# Nanobody substitutions against an ELMO domain-containing protein

The target is an ELMO domain-containing protein from Pentapetalae, possibly just one domain of it.

Target sequence: MRLLLKQVGDRATWEYPFAVAGINVSFMLIQMLDLCSAKPRCLPGINFVKLLAEDEDAFDVLYCIAFAMMDAQWLAMHASYMDFNDVLQVTRLQLERELSLEDINRMTDLPAYNLV

Starting nanobody, numbered sequentially: DVQLVESGGGSVQAGGSLRLSCAASGKTDDIWLMGWFRQAPGKEREGVAAGLRVVPRTYYADSVKGRFTVSLDNAENTVYLQMNSLKPEDTALYYCAAAELDDDRNIVTEEDLYWGQGTQVTVSS

Structure prediction before any mutation:
């Protein structure tokens, strides 16, 4: 079953503006994974390229996971739009930790996969 | 260092179609996102659609989903907006926008974008 079907629920329609949320989640992922370089030089990026080689939807899955993580943090912190960058950076740190784990061979091996 | 030039705007009756184009020139190597914003008279500028250069991901405002399609031609540094089933509410000045990768920032705002001069789209009933 595709993760995108799970995302169709209430979490897929966050209240903050399109350009701020979607663009900045993608910016964070591209930056964290070093995707504009010919080869990522960081461990999360190196591991993600391996995941992408096995699953063409890996970036979309990671994007959905990132939003699920941010939504949980947003609710727990009672965040406002002023906290968006803080929530984004906490999410980045969590994803970096998970993508640095040794036994990640598929997107389903990420602990945060259970959020989507 | 990046210049954006829009084209393809014009007038069309409701239900019609238009295709906008935007070519980027200059130092485009670090451009990671290209997209479209619009501003109707008396309204705030709003995001319409965007595409990523490095992965096949696109974003759409809810008001245009299913009607508009954004696409990129990375070889030509060009972004397109195919607008179908146009409504009078789509009347606006449409701006091309692009984002440059900058490792020194954690967040991108509209102030960080390169902007075109805009192309007018007018939809009559």
């Amino acid at each position: 079953m595709r993760l995108l079907l799970k995302q169709v629920g209430d979490r897929a329609t966050w209240e903050y503006p399109f350009a701020v949320a979607g663009i900045n989640v993608s910016f964070m992922l591209i930056q964290m994974l070093d995707l504009c370089s010919a080869k990522p030089r960081c461990l999360p990026g190196i591991n993600f390229v391996k995941l992408l080689a096995e699953d063409e939807d890996a970036f979309d899955v990671l994007y959905c996971i990132a939003f699920a993580m941010m939504d949980a943090q947003w609710l727990a912190m009672h965040a406002s739009y002023m906290d968006f960058n803080d929530v984004l950076q906490v999410t980045r740190l969590q994803l970096e930790r998970e993508l640095s784990l040794e036994d990640i061979n598929r997107m389903t091996d990420l602990p945060a996969y259970n959020l989507v | 260092d990046v210049q954006l030039v829009e084209s393809g705007g014009g007038s069309v009756q409701a239900g019609g179609s238009l295709r906008l184009s935007c070519a980027a020139s200059g130092k485009t190597d670090d451009i990671w996102l290209m997209g479209w914003f619009r501003q109707a008279p008396g309204k705030e500028r709003e995001g319409v659609a965007a595409g990523l250069r490095v992965v096949p991901r696109t974003y759409y405002a809810d008001s245009v989903k299913g009607r508009f399609t954004v696409s990129l031609d990375n070889a030509e540094n060009t972004v397109y907006l195919q607008m179908n089933s146009l409504k009078p509410e789509d009347t606006a000045l449409y701006y091309c926008a692009a984002a440059e990768l900058d490792d020194d920032r954690n967040i991108v705002t509209e102030e960080d974008l390169y902007w075109g001069q805009g192309t007018q789209v007018t939809v009559s009933s």

Structures and binding changes alike are computed rather than measured, and each outcome reflects how a structure prediction model judges the variant's interface.

## N106Q

N106Q, in CDR3, is expected to enhance affinity. Asparagine rests against target Q89. Glutamine keeps that contact and adds a hydrogen bond to target N85, probably because its extra methylene brings the amide within reach. This variant becomes the parent.

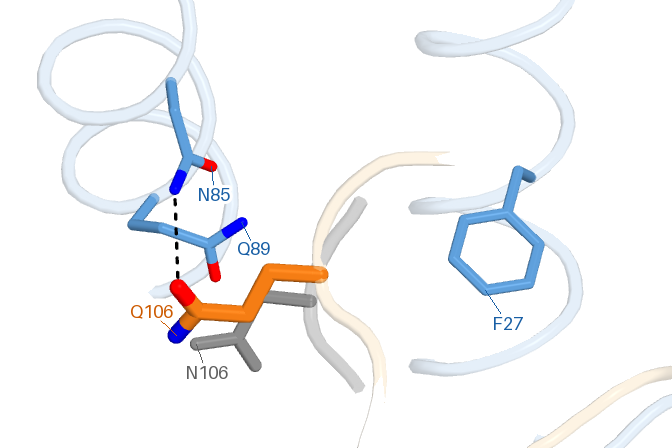
N106Q near target F27, N85 and Q89, with the old side chain gray, the new one orange and target residues blue. Each close-up shows one of several predicted models, with close polar atoms joined by dashes; the description keeps to bonds found in a majority of the models.

## V108I

The CDR3 substitution V108I leaves predicted affinity about the same. Both residues lie against target F27 and hydrogen-bond to target N24 through their backbone. The added carbon finds no new partner, and the parent stays.

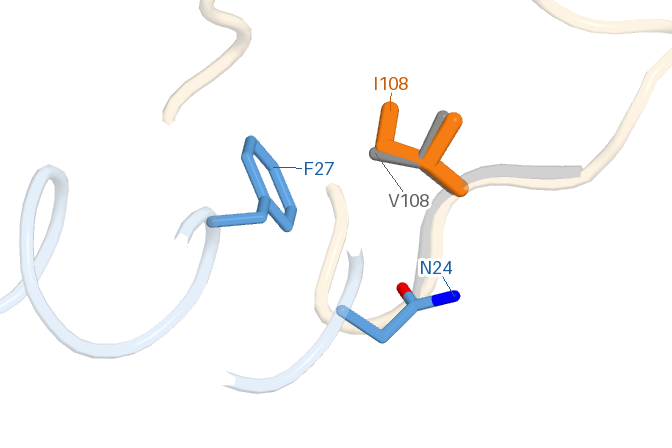
V108I beside target N24 and F27.

## V55I and D102L

With V55I in CDR2 and D102L in CDR3, the nanobody is about as likely to bind as the parent, by the model. Isoleucine touches target F59 as valine does. Position 102 bonds to target Q31 through its backbone, which may be why it tolerates losing a charge. Binder L52 gains contact with target I30, but neither substitution is kept.

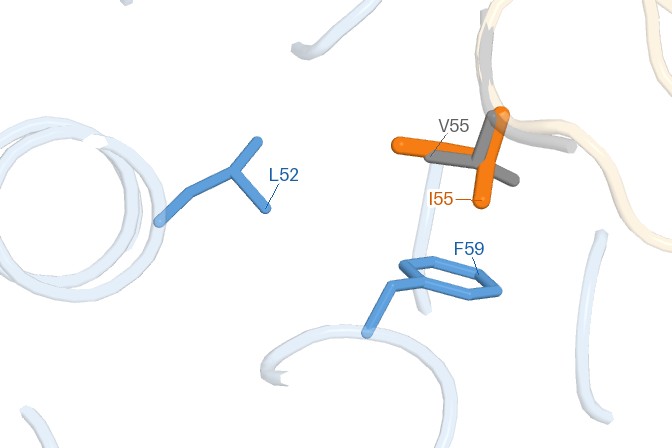
V55I with target L52 and F59.

## R57T

No real change in affinity is expected from R57T, in CDR2. Arginine forms a salt bridge with target D60 and leans on target F59 and Y63. Threonine keeps the F59 contact and hydrogen-bonds to D60, but no longer reaches Y63, while binder Y59 loses its hold on target G22. A neutral partner for the acid seems adequate, though it offers no advantage. R57 stays.

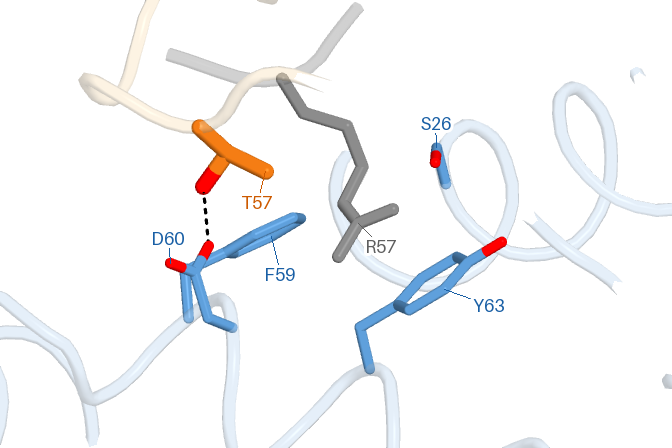
R57T among target S26, F59, D60 and Y63.

## I107E and V108I

Together, I107E and V108I in CDR3 are expected to reduce affinity. I107 nestles against target N24, F84 and N85, whereas glutamate only grazes these and target F27. I108 keeps valine's contacts, and binder D103 gains a backbone hydrogen bond to target Q31. Since V108I alone is neutral, glutamate is the likely cause: a carboxylate is a poor replacement for hydrocarbon beside an aromatic ring. The pair is dropped.

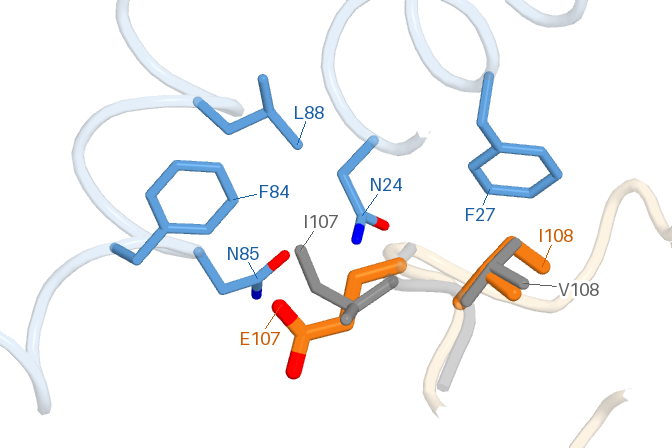
I107E and V108I with target N24, F27, F84, N85 and L88.

## R105P and V108I

Pairing R105P with V108I in CDR3 makes binding less likely, by the model. R105 lies against target F27 and makes a backbone hydrogen bond to target Q31. Proline loses the bond and hardly meets either residue, while position 108 again keeps its contacts. Proline has no backbone NH and restricts the loop's shape, either of which could account for the loss. The parent is unchanged.

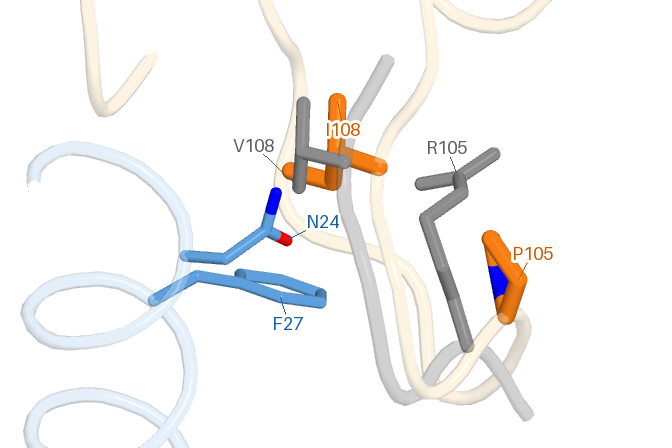
R105P and V108I near target N24 and F27.

## R57Y

R57Y is expected to reduce affinity. Tyrosine still touches target F59 and Y63 and replaces the salt bridge to target D60 with a hydrogen bond, but the nanobody shifts on the target. Binder V108 picks up target I23 as binder L33 loses it, and binder Y59 parts from target G22. Threonine gives up the salt bridge and the G22 contacts without penalty, so the rigid, bulky ring and the shift are the likelier problem. Arginine is retained.

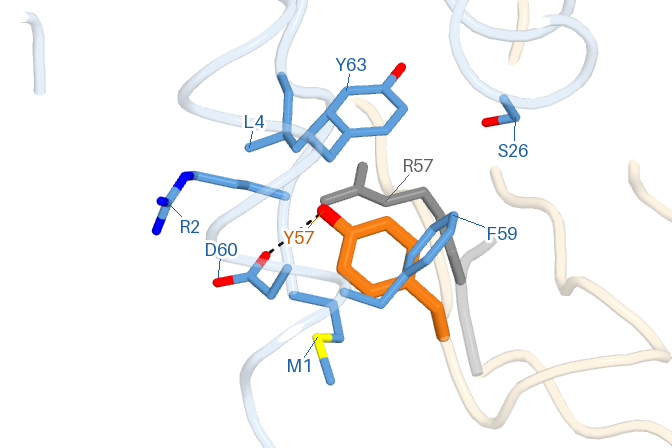
R57Y with target M1, R2, L4, S26, F59, D60 and Y63.

## V108K

Predicted affinity holds roughly steady with V108K. Lysine preserves the backbone bond to target N24 and the contact with target F27, presumably through its aliphatic stem. Elsewhere, binder Q106 loses target N85 and Q89, and the backbone bond to target Q31 passes from binder R105 to D104. Binder Y59 and L101 gain contact with target S26 and I30, respectively. These changes may cancel, and valine stays.

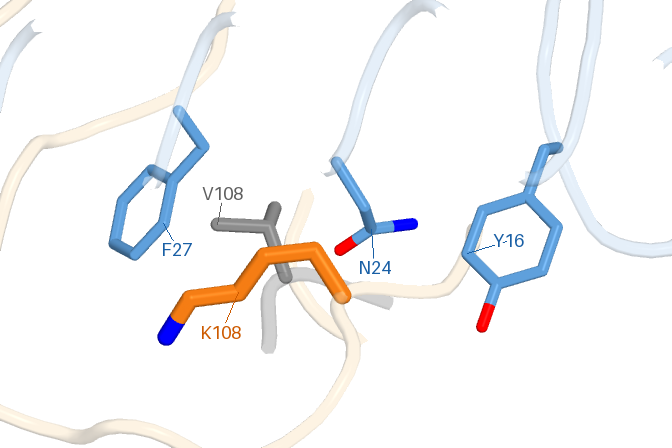
V108K beside target Y16, N24 and F27.

## L101Q and R105I

The CDR3 pair L101Q and R105I is more likely to bind than the parent, by the model. L101 touches target F27, Q31 and C36, of which glutamine keeps only C36 in this structure. I105 preserves arginine's contact with F27 and its backbone bond to Q31. A compact hydrophobic side chain may suit the F27 ring, but the contacts do not explain the gain, and neither substitution is tested alone. Both enter the parent.

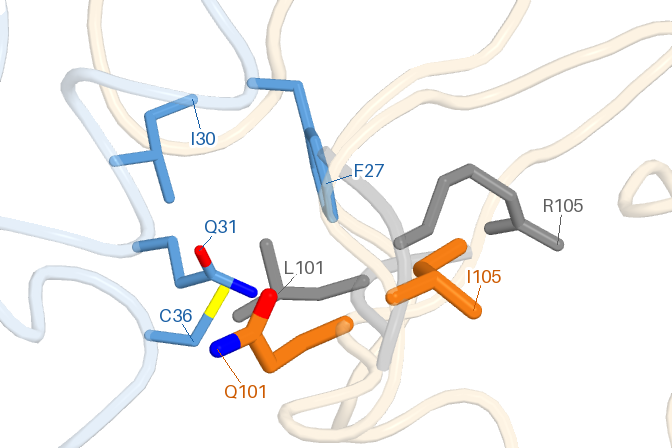
L101Q and R105I with target F27, I30, Q31 and C36.

## V108I

On the new parent, V108I again has no appreciable effect on predicted affinity. The backbone bond to target N24 and the contact with target F27 persist, so the changes nearby in CDR3 seem to create no use for the extra carbon. Valine remains.

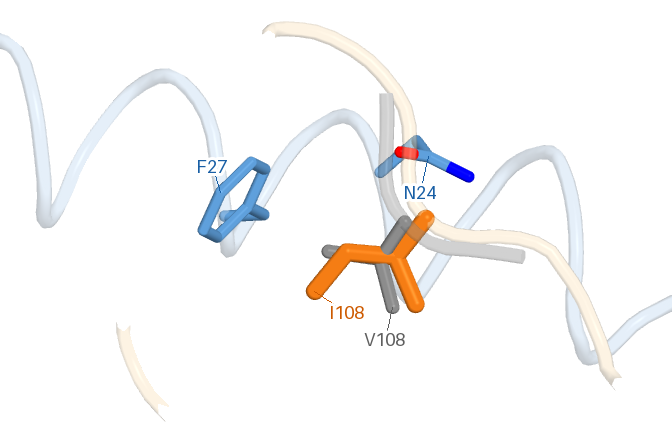
V108I next to target N24 and F27.

## L52Y and V55A

L52Y with V55A, both in CDR2, is expected to reduce affinity sharply. L52 sits against target S26 and F59. Tyrosine touches and hydrogen-bonds to S26 but loses target F59, which A55 still contacts. Binder Y59 loses its own bond to S26 and its packing with target G22 and Y63, while binder R57 gains contact with target D60. The larger ring at 52 may crowd its neighbor, though this variant cannot separate the two substitutions. It is set aside.

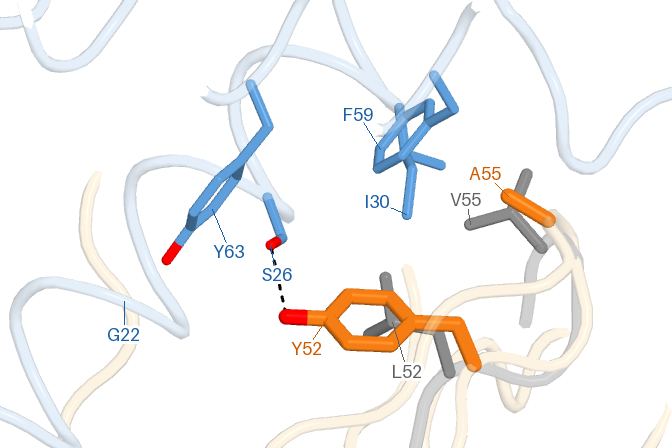
L52Y and V55A among target G22, S26, I30, F59 and Y63.

## Q106M

By the model, Q106M is less likely to bind. Methionine has similar reach and still touches target Q89, but the hydrogen bond to target N85 disappears. Taken with N106Q, this suggests that the position needs both length and a polar tip. Q106 stays.

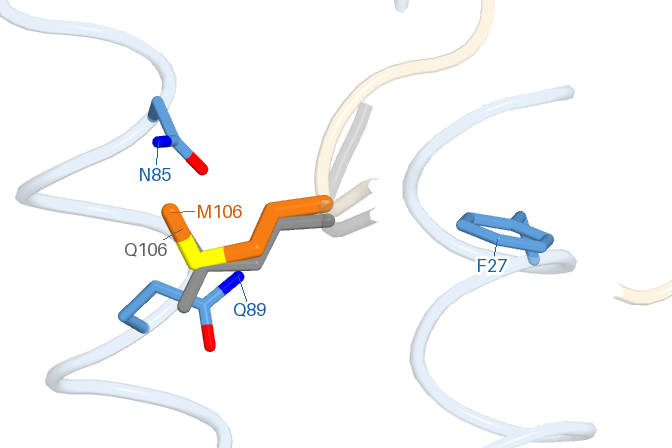
Q106M near target F27, N85 and Q89.

## Y59L

Y59L, in CDR2, is expected to leave affinity essentially unchanged. Tyrosine contacts target F18, G22, S26 and Y63, with hydrogen bonds to S26 and the G22 backbone. Leucine gives up both bonds and trades the S26 contact for target I23, which binder V108 now also touches. Nonpolar packing appears to compensate for the lost bonds. The substitution is not kept.

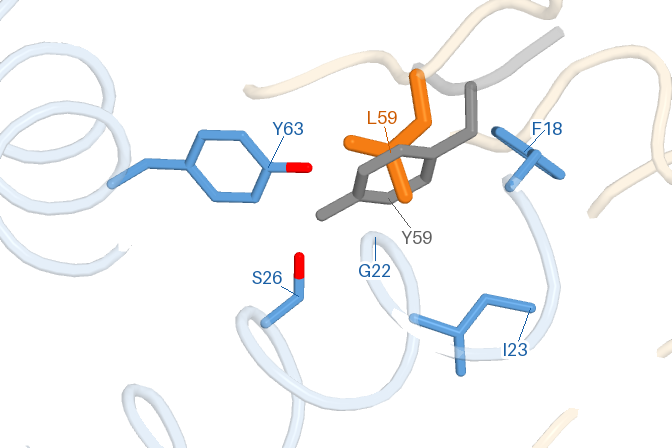
Y59L with target F18, G22, I23, S26 and Y63.

## V108W

A drop in affinity is expected for V108W. Tryptophan keeps the backbone bond to target N24 and the contact with target F27, and it reaches target I23, but the nanobody is displaced. Binder I105 loses both F27 and its backbone bond to target Q31, and binder Y59 no longer packs against target G22. A site that accepts isoleucine and flexible lysine apparently lacks room for an indole. The parent stands.

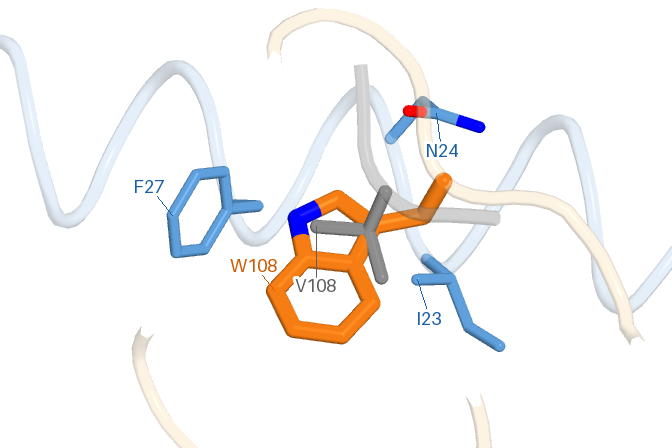
V108W beside target I23, N24 and F27.

## Y59F

Y59F makes the nanobody more likely to bind, by the model. Removing the hydroxyl ends the hydrogen bonds to target G22 and S26, and the ring now lies against target A19, G22, I23 and Y63. This largely nonpolar patch seems to reward a plain aromatic ring, which avoids the cost of burying a polar group and offers more surface than leucine. The substitution is carried forward.

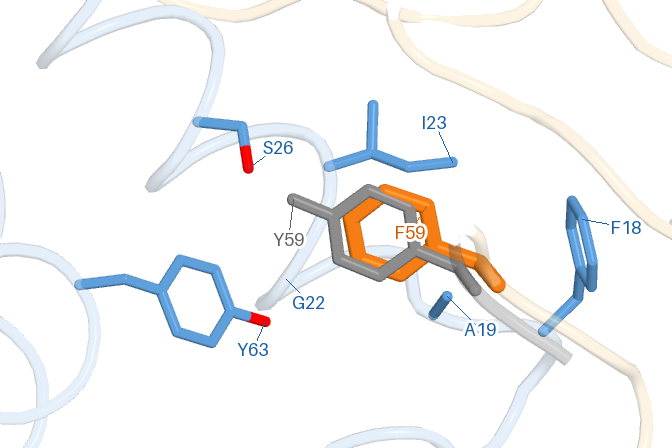
Y59F among target F18, A19, G22, I23, S26 and Y63.

## V55A

On its own, V55A is expected to enhance affinity. Alanine touches target F59 just as valine does, and binder V54 loses contact with target C36, so the contacts give no clear reason for the gain. The result points to L52Y as the source of the earlier pair's large loss, although the parent has since changed at position 59. A55 joins the parent.

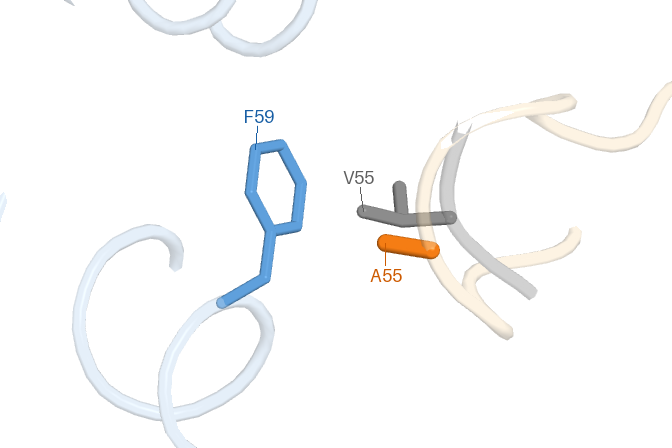
V55A next to target F59.

## W32D

W32D, in CDR1, is far less likely to bind, by the model. Tryptophan spans target I23, F27 and I30, a hydrophobic stripe along one helix. With aspartate, the model cannot place the nanobody reliably, so no new contacts can be described. A small, charged side chain is unlikely to cover that stripe, which suggests that W32 is an anchor. It is retained.

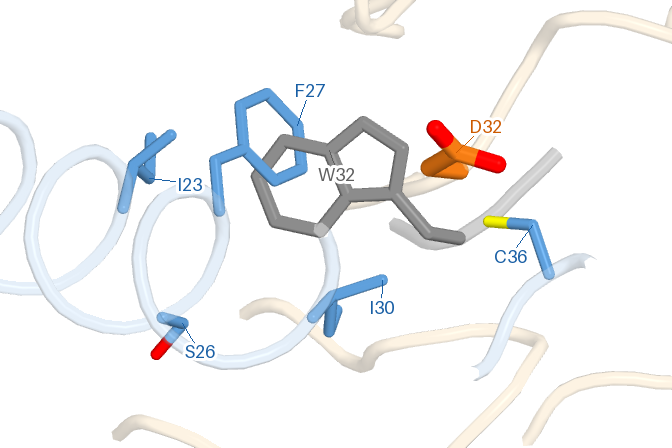
W32D with target I23, S26, F27, I30 and C36.

## F59L

Binder substitution F59L is expected to reduce affinity. In this parent, phenylalanine contacts target F18, A19, G22, I23 and Y63, and leucine keeps all but A19. Binder framework residue F37 gains target A19 and I23, and binder W32 gains target S26, while binder V54 loses target L35. The outcome fits the earlier variants here: leucine roughly matches tyrosine, and phenylalanine surpasses both, probably by filling the nonpolar patch best. The parent is kept.

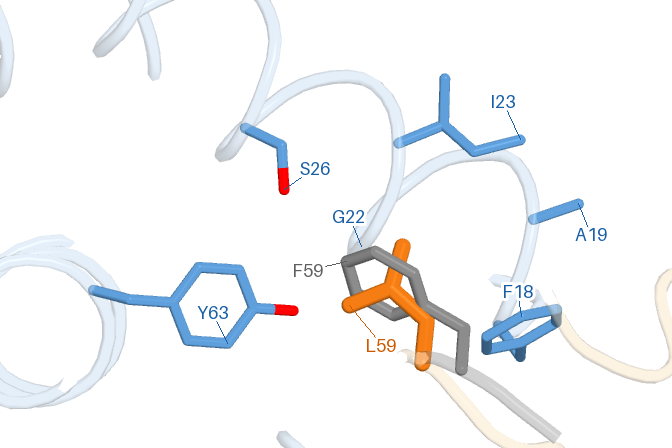
Binder F59L among target F18, A19, G22, I23, S26 and Y63.

## The final design

The best design carries V55A, Y59F, L101Q, R105I and N106Q. By the model, it is far more likely to bind than the starting nanobody, and its interface is predicted with confidence.

Final sequence: DVQLVESGGGSVQAGGSLRLSCAASGKTDDIWLMGWFRQAPGKEREGVAAGLRVAPRTFYADSVKGRFTVSLDNAENTVYLQMNSLKPEDTALYYCAAAEQDDDIQIVTEEDLYWGQGTQVTVSS

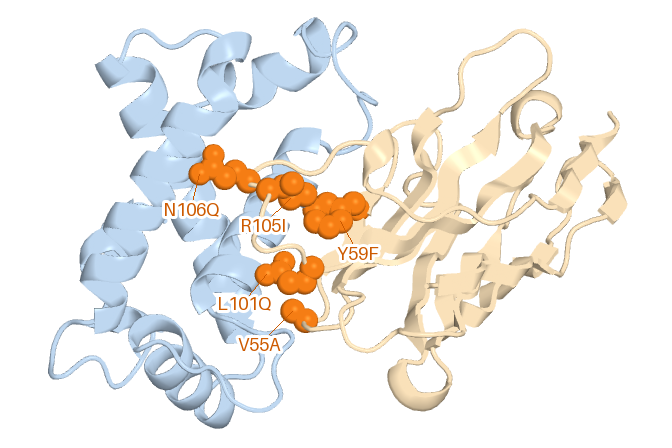
The whole final complex, with the target pale blue, the binder pale orange and side chains that differ from the start as orange spheres.

## What the target wants from a binder

The predictions favor hydrophobic cover for the target helix running from G22 to Q31. Binder W32 lies across target I23, F27 and I30, and phenylalanine at binder 59 suits the patch formed by target F18, A19, G22, I23 and Y63. Leucine at binder 52 and a small alanine at 55 meet target F59, while isoleucine at binder 107 sits against target N24, F84 and N85.

Polar contacts are favored at particular spots. Binder Q106 reaches target N85, and target D60 accepts arginine or threonine at binder 57. The CDR3 backbone bonds to target Q31 and N24, with some freedom in the side chains at binder 102, 105 and 108. Q101 and I105 are supported only as a pair.

The predictions disfavor aspartate at binder 32, methionine at 106, and bulky rings at 57 and 108, where they shift the nanobody. Tyrosine at 52, proline at 105 and glutamate at 107 also look best avoided, although each is tested only alongside another substitution. An added hydrogen bond is no guarantee of higher predicted affinity, and at binder 59 the model prefers nonpolar fit.